Reading nanobody substitutions against a Paracoccus META domain

The surface this nanobody covers on its target, a META domain-containing protein from Paracoccus, is a group of strands and the loops beside them. It mixes exposed backbone and hydrophobic side chains with acidic residues and arginines.

Target sequence: MTSWPKLIPLLLMSACSTPELPEAQRINGVDWILVEMDGLPWGADVSLRIDGDRLTGVGPCNAYAAAQAATPPGFAARGIEPTDLPCADSERRRAEAEYIDRLGRVEAMRRDGSRLVLTGPGTEMIFAKREARGDEVF

Starting nanobody: EVQLVESGGGLVQTGDSLRLSCAASGSISSFVIYAWFRQAPGKQRELVARVGNGGDTEYADFAKVRFTISRDTAKQTVYLQMSSLRPEDTAVYYCAVAIAIRIYWGQGTQVTVSS

Modelled complex:
């Protein structure tokens, strides 16, 4: 009586089926805004969007993109490439350079309520969801 | 692909105002930075103003008092309100849109300020 092989393949195929994550746990396709760096409030305009293996966002001076080279809950920004608009303000340049450097150190991501937490060696970043904005003229 | 349509340039007199507009066509599904640049004859292209996705603005020193950048996110349009125009403001004004790794440029609109 050799029923062992049938049960193992059937269980493995069932275990490979995963449901889609609930909206409250979703990380992809969300517009994230950086609000904390290493436990301190972050004031500069920094954003992140994760779409599978693609990362996009803006810093204070330039837009950027990168590859997401890891599988969740892993995170690995590879080939981070900002645009090259001139940026005269030294504070904006410094904040952007710091963010890009820290983003390259991140190794894991998790969602904590309405927040996204990115962590790596010597780095913790906390993002909040961007609030919906109606028609605006600044 | 994003295409930019600029408007609002022209010939004006010293002290006049102009409003430049730049409408982006195509789908913008990610974060974006809008900017205005200008290039006078024989000079390098220079930043006039920038507005980031969160609404943060930066102005060149010559623009800080007299110019205002604004945007309408629903229309994908950026504006440059220019006041108290001077002959040294004469240039081709370019709209720029930075998205991911690309910068899209308009063809430019001429602003000429006579004395």
């Amino acid at each position: 009586m050799t029923s062992w092989p049938k049960l193992i393949p059937l269980l493995l195929m069932s275990a490979c089926s995963t449901p889609e994550l609930p909206e409250a746990q979703r990380i992809n396709g969300v517009d994230w805004i950086l609000v904390e760096m290493d436990g301190l409030p972050w004031g500069a305009d920094v954003s992140l969007r994760i779409d599978g293996d693609r990362l996009t966002g803006v810093g204070p001076c330039n837009a950027y993109a990168a590859a997401q080279a890891a599988t969740p809950p892993g995170f690995a920004a590879r080939g981070i490439e900002p645009t090259d608009l001139p940026c005269a303000d030294s504070e904006r340049r410094r904040a952007e350079a710091e963010y890009i450097d820290r983003l390259g150190r991140v190794e894991a991501m998790r969602r904590d309520g309405s927040r996204l937490v990115l962590t790596g060696p010597g780095t913790e970043m906390i993002f909040a969801k961007r609030e919906a904005r109606g028609d605006e003229v600044f | 692909e994003v295409q930019l349509v600029e408007s609002g340039g022209g010939l004006v007199q010293t002290g006049d105002s102009l409003r430049l507009s730049c409408a982006a066509s195509g789908s913008i599904s990610s974060f974006v930075i809008y900017a205005w640049f200008r290039q006078a004859p024989g000079k390098q292209r220079e930043l006039v103003a920038r507005v980031g996705n969160g609404g943060d603005t930066e102005y060149a020193d010559f623009a800080k008092v007299r110019f205002t950048i604004s945007r309408d996110t629903a229309k994908q349009t950026v504006y440059l309100q220019m006041s108290s125009l001077r002959p040294e403001d004469t240039a081709v004004y370019y709209c720029a849109v930075a998205i991911a790794i690309r910068i899209y440029w308009g063809q430019g609109t001429q602003v000429t300020v006579s004395s």

Every structure and binding effect here is inferred by computation, and none has been observed in an experiment. Numbering runs sequentially along each chain, without an antibody scheme. Substitutions are always in the nanobody, and each variant is built on and compared with the reference, meaning the best design so far.

The first variant combines F31E in CDR1 with N53F in CDR2. F31 lies against target D31, S47, L48, R49, G57 and V58, while N53 only grazes the target. With this pair, binding is predicted to improve over the starting design. E31 forms a salt bridge with target R130, despite sitting near the like-charged D31, and F53 spreads over target I33, D45, V46, S47 and V58. Either the charge pair or the added packing could be responsible. Both substitutions carry forward.

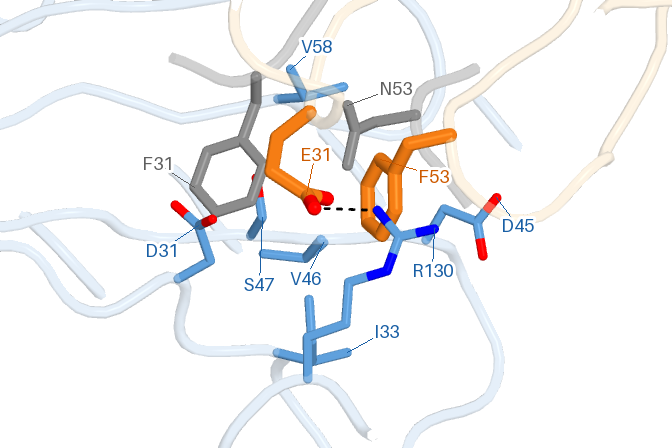
F31E and N53F among target D31, I33, D45, S47, V58 and R130, with old side chains gray, new ones orange and target residues blue. Here and below, any dashes link polar atoms that lie close in one sampled model; the text counts only contacts that most of the models share.

Next come D56A in CDR2 and A98N in CDR3. D56 makes a salt bridge with target R92, and A98 rests on target L85. As long as both are included, the nanobody is expected to fall far short of the reference. The model finds no convincing way to dock it. Deleting a salt bridge and pushing a larger, polar group against a leucine are both plausible causes.

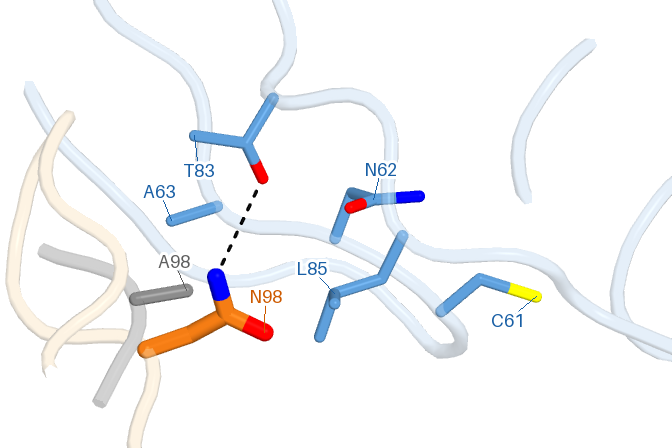
A98N near target C61, N62, A63, T83 and L85.

E31Y with F53G replaces the glutamate paired with target R130 and the ring covering target I33 and V58. Following these substitutions, the target is predicted to be bound less well than by the reference. Y31 leans on target I33, S47 and R130, but G53 hardly reaches anything. The tyrosine probably cannot make up for losing both the charge pair and the ring.

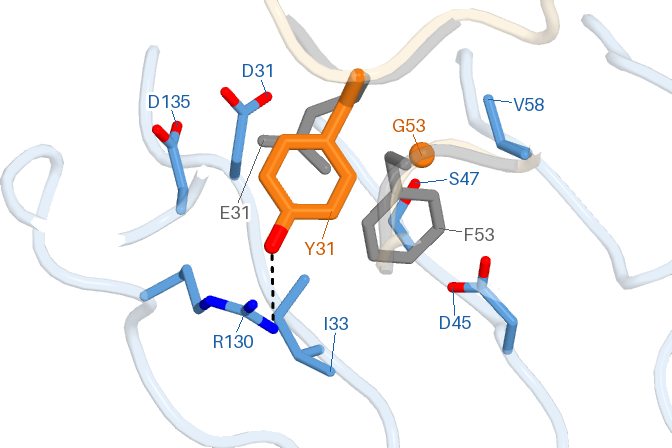
E31Y and F53G with target D31, I33, D45, S47, V58 and R130.

T57V changes a CDR2 residue whose backbone hydrogen-bonds to target R92. Here predicted binding deteriorates versus the reference. Valine keeps that bond, yet elsewhere E31 loses its salt bridge to target R130. Swapping a hydroxyl for a methyl may shift the loops, but the local contacts do not explain the result.

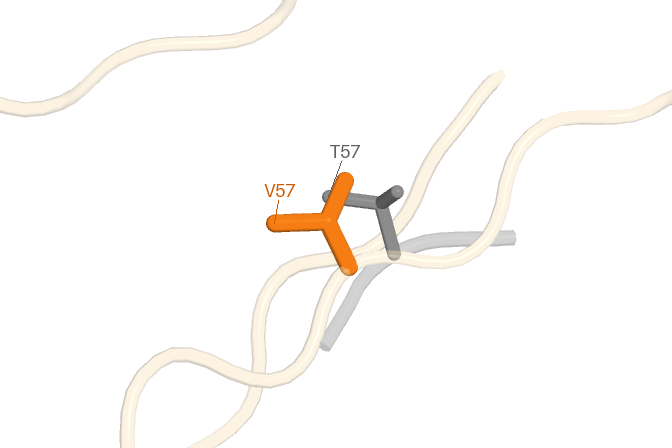
T57V, with no target residue near enough to be drawn.

Another variant introduces I33W, G54W and I101W. Nanobody I33 sits against target V58, C61, N62 and L85, the G54 backbone bonds to target D45, and I101 meets target A65 and E81. With these included, the nanobody is expected to underperform the reference badly. No reliable complex emerges. Crowding seems likely, especially at the well-surrounded position 33, though no single tryptophan can be blamed.

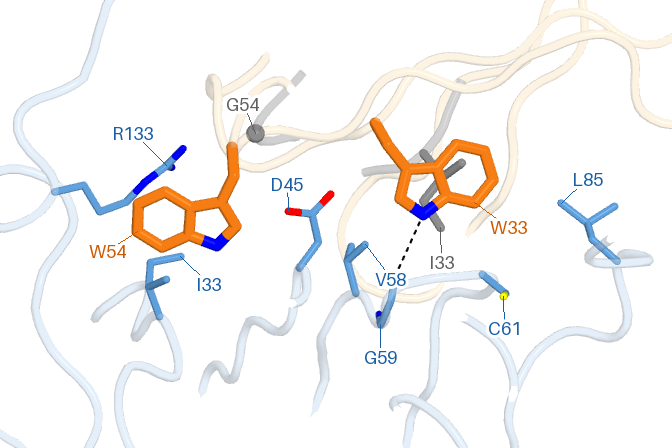
I33W and G54W near target I33, D45, V58, C61 and L85.

S29G and F53I alter a CDR1 serine that just brushes target D31 and the ring lying across target I33, D45, V46, S47 and V58. After this change, modelled binding is weaker than the reference's. G29 makes no steady contact. I53 keeps target S47 and V58 and reaches R130, adding a backbone hydrogen bond, but leaves the rest uncovered. Nanobody A100 also loses its backbone bond to target Y64. Reduced coverage or a looser CDR1 could account for the drop.

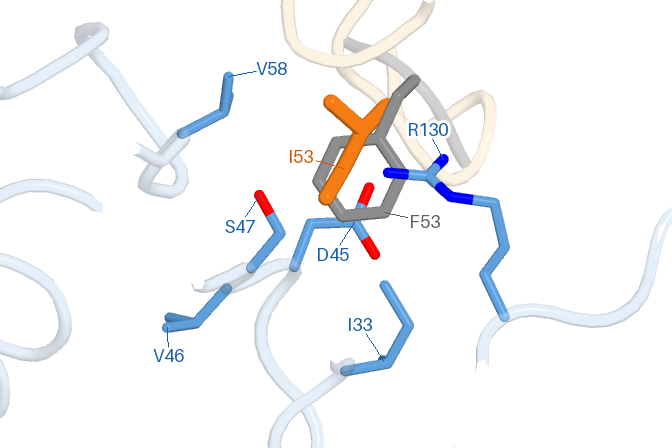
F53I beside target I33, D45, V46, S47, V58 and R130.

Then F53W, D56E and I103K are tried together. They affect that same ring, the salt bridge to target R92, and a CDR3 isoleucine resting on target T83 and L85. For this trio, predicted binding deteriorates sharply versus the reference. The binding mode is too uncertain to read. A charged lysine seems a poor partner for leucine, but the larger ring or longer acid could also disturb the fit.

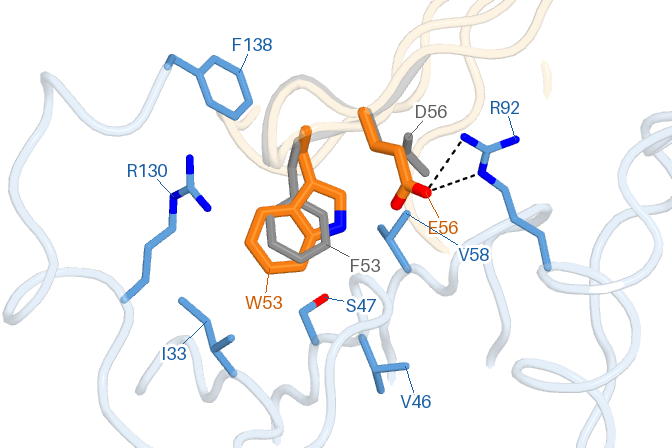
F53W and D56E near target I33, S47, V58, R92 and R130.

T57R revisits the threonine whose backbone bonds to target R92. As long as it is included, the nanobody is expected to track the reference closely. The backbone bond survives, and the arginine lies against target F138 and hydrogen-bonds to its backbone. That residue ends the chain and may be too mobile to repay the contact. T57 stays.

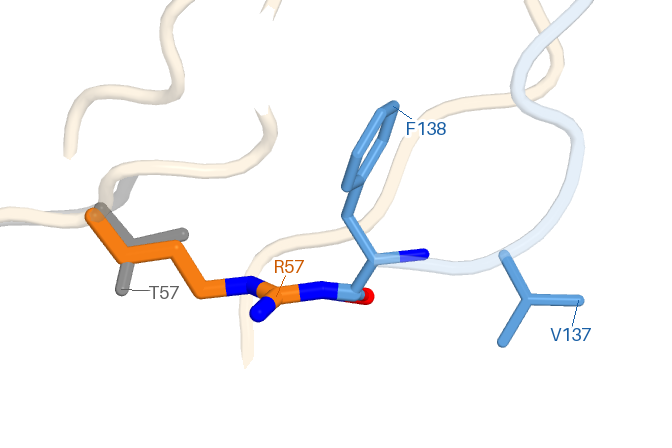
T57R next to target V137 and F138.

I33Q with G54R changes the isoleucine nestled against target V58, C61, N62 and L85 and the glycine bonded to target D45. Following these substitutions, the target is predicted to be bound far worse than by the reference. No dependable docking is found. Burying an amide between valine and leucine may be costly, and an arginine at 54 could be repelled by nearby target arginines.

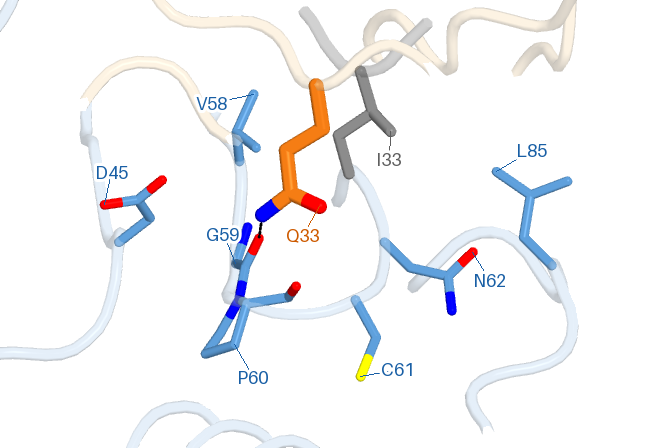
I33Q among target V58, P60, C61, N62 and L85.

R50L is paired with A98S. R50, in CDR2, hydrogen-bonds to the backbone of target C61 and P86 and touches C87, while A98 meets target L85. For this pair, computed binding falls far below the reference. The complex cannot be placed with any certainty. Leucine has no side-chain donors for those backbone carbonyls, which is a likely cost, although the serine may contribute.

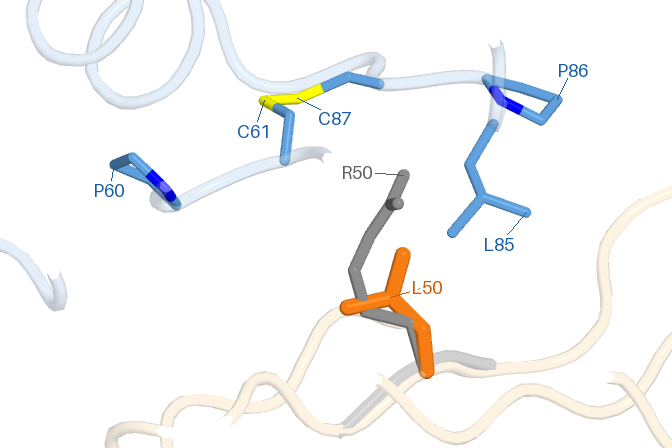
R50L, laid onto the earlier design's pose, with target P60, C61, L85, P86 and C87.

G52D and F53N change a CDR2 glycine with no steady contact and the ring covering target I33, D45, V46, S47 and V58. With both included, the nanobody is expected to outbind the reference by a wide margin. N53 hydrogen-bonds to target D45 and R133 and touches V58, while D52 only skims target P60 and R92. Asparagine at 53 did little in the starting design, so D52 may be reshaping the loop to bring it into play, possibly helped by E31. This variant becomes the reference.

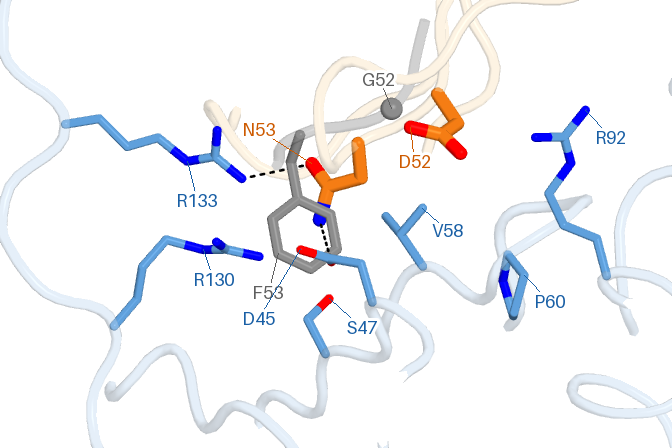
G52D and F53N with target D45, S47, V58, P60, R92 and R133.

E31Q, G54L and E58Q follow. In the new reference, E31 pairs with target R130 and R133 but sits near the acidic D31 and D45. G54 makes little contact, and E58 pairs with target R92. After these substitutions, the target is predicted to be bound better than by the reference. Q31 hydrogen-bonds to target D31 and S47 and lies along R49, T56 and G57. L54 covers target I33, D45 and R130, and Q58 bonds to the backbone of target P60 while still touching R92. Less acid-to-acid repulsion and more packing may outweigh the lost salt bridges. All three carry forward, with the credit undivided.

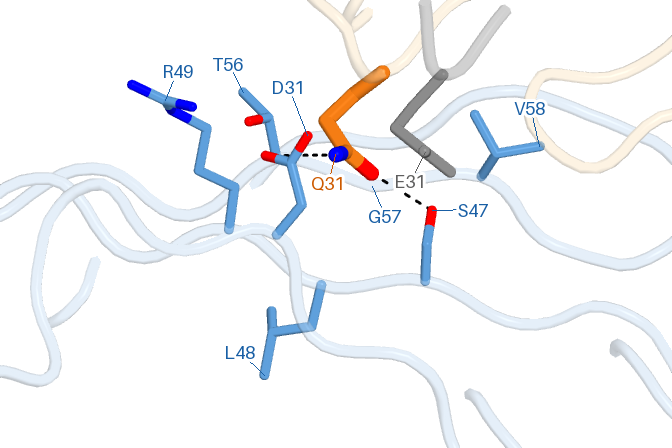
E31Q with target D31, S47, R49, T56 and G57.

D52K comes with A100T. D52 now lies against target D45 despite their like charges, and A100 in CDR3 makes a backbone-to-backbone hydrogen bond with target Y64. Here predicted binding deteriorates steeply versus the reference. K52 bonds to the backbone of target D45, G59 and P60, but T100 loses the Y64 bond and only skirts that strand. A branched side chain may hinder the backbone's approach, or lysine may undo a loop shape that aspartate supports.

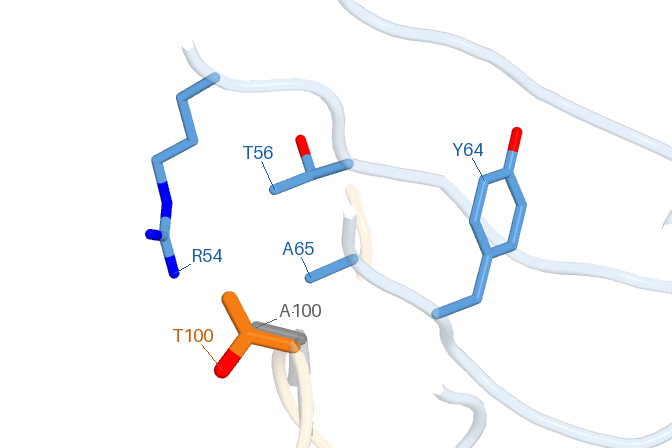
A100T near target R54, T56, Y64 and A65.

Q31Y, on its own, replaces the amide bonded to target D31 and S47. As long as it is included, the nanobody is expected to do far worse than the reference. It yields no credible complex. Tyrosine cannot reproduce the amide's hydrogen-bonding geometry and may be too bulky in this arrangement of the loops.

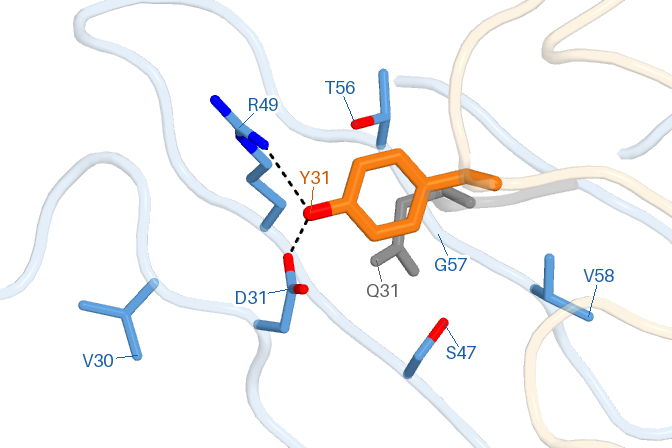
Q31Y among target D31, S47, R49, T56 and V58.

V51A shortens a CDR2 valine that leans on target F138. Following it, modelled binding is weaker than the reference's. Alanine scarcely reaches F138, and neighboring D52 shifts from target D45 toward V58. Valine may matter as much for bracing the loop as for its own contact.

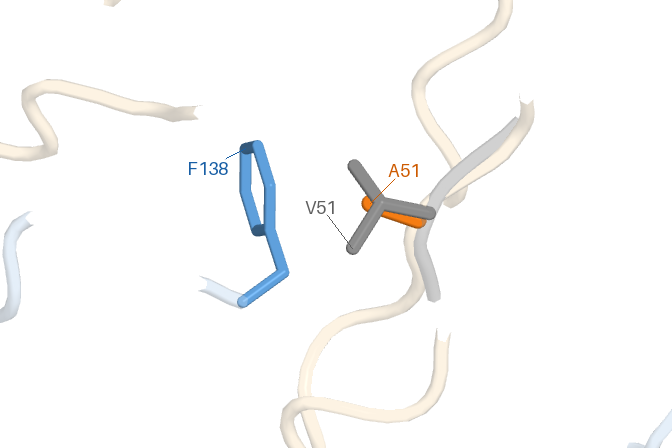
V51A beside target F138.

R50N and N53W replace the arginine bonded to the backbone of target C61 and P86 and the asparagine now bonded to target S47 and R130. With this pair, predicted binding drops far below the reference. W53 covers target I33, V46, S47, V58 and R130, but N50 hardly reaches P86, and Q31 loses its packing on target R49, T56 and G57. Asparagine is probably too short to replace the arginine, and the tryptophan may displace CDR1.

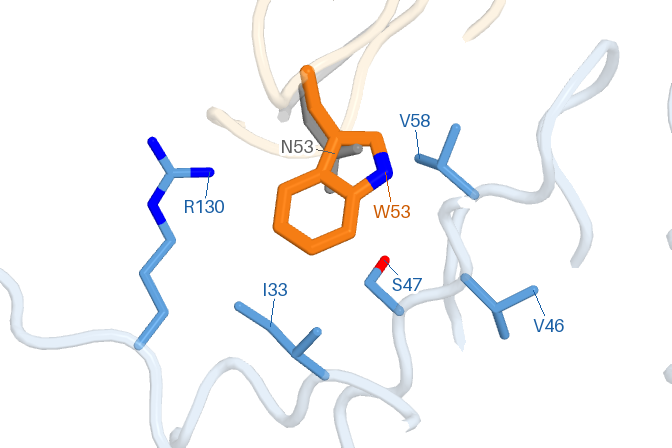
N53W against target I33, V46, S47, V58 and R130.

I101P changes a CDR3 residue resting on target E81. With it included, the nanobody is expected to outbind the reference. Proline keeps that contact, while nanobody A100 gains packing on target A63 and Y64, and nanobody I33 also reaches A63. The proline plausibly stiffens CDR3 in a shape that suits this strand, and it is kept.

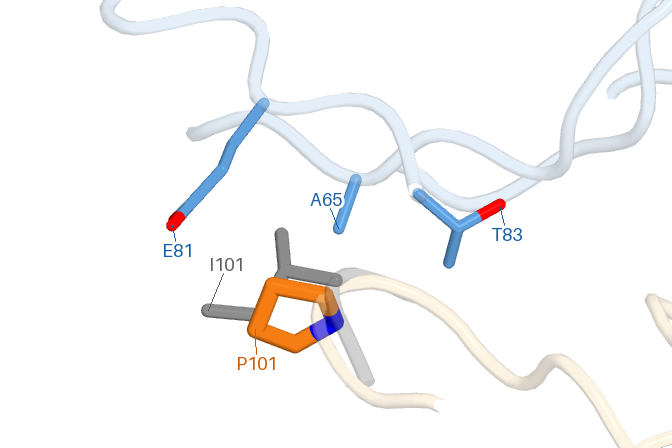
I101P with target A65, E81 and T83.

That variant is the best overall. It differs from the start by F31Q, G52D, G54L, E58Q and I101P, has a confidently modelled interface, and is predicted to bind far better.

Final nanobody: EVQLVESGGGLVQTGDSLRLSCAASGSISSQVIYAWFRQAPGKQRELVARVDNLGDTQYADFAKVRFTISRDTAKQTVYLQMSSLRPEDTAVYYCAVAIAPRIYWGQGTQVTVSS

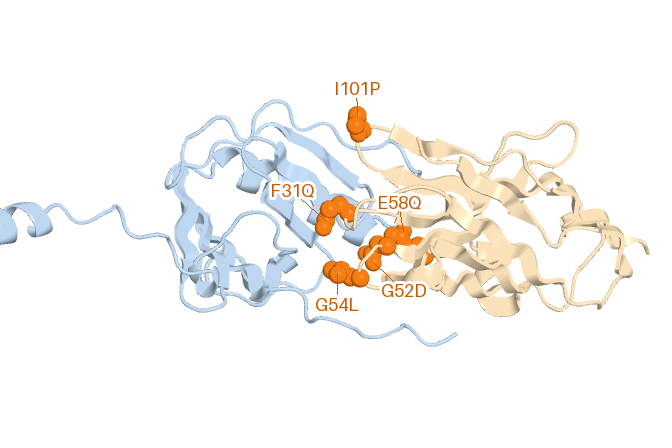
The whole final complex, with the target pale blue, the nanobody pale orange and side chains that differ from the start as orange spheres.

For this target, the predictions favor neutral hydrogen-bonding side chains around its D31 and S47, supplied by nanobody Q31 and N53, with D52 alongside and V51 supporting the loop. They favor moderate hydrophobic bulk from nanobody L54 over target I33, and from nanobody I33, F37, A98 and I103 around target L85. Nanobody R50 offers a long donor to the target backbone at C61, D56 an acid to target R92, and Q58 an amide to the backbone of target P60. In CDR3, a small A100 followed by P101 suits target A63 to A65.

The predictions argue against tyrosine at nanobody position 31, valine at 57 and alanine at 51. Shortening R50, altering D56, adding tryptophans and putting polar groups against target L85 also look risky, though these are tested only in combinations.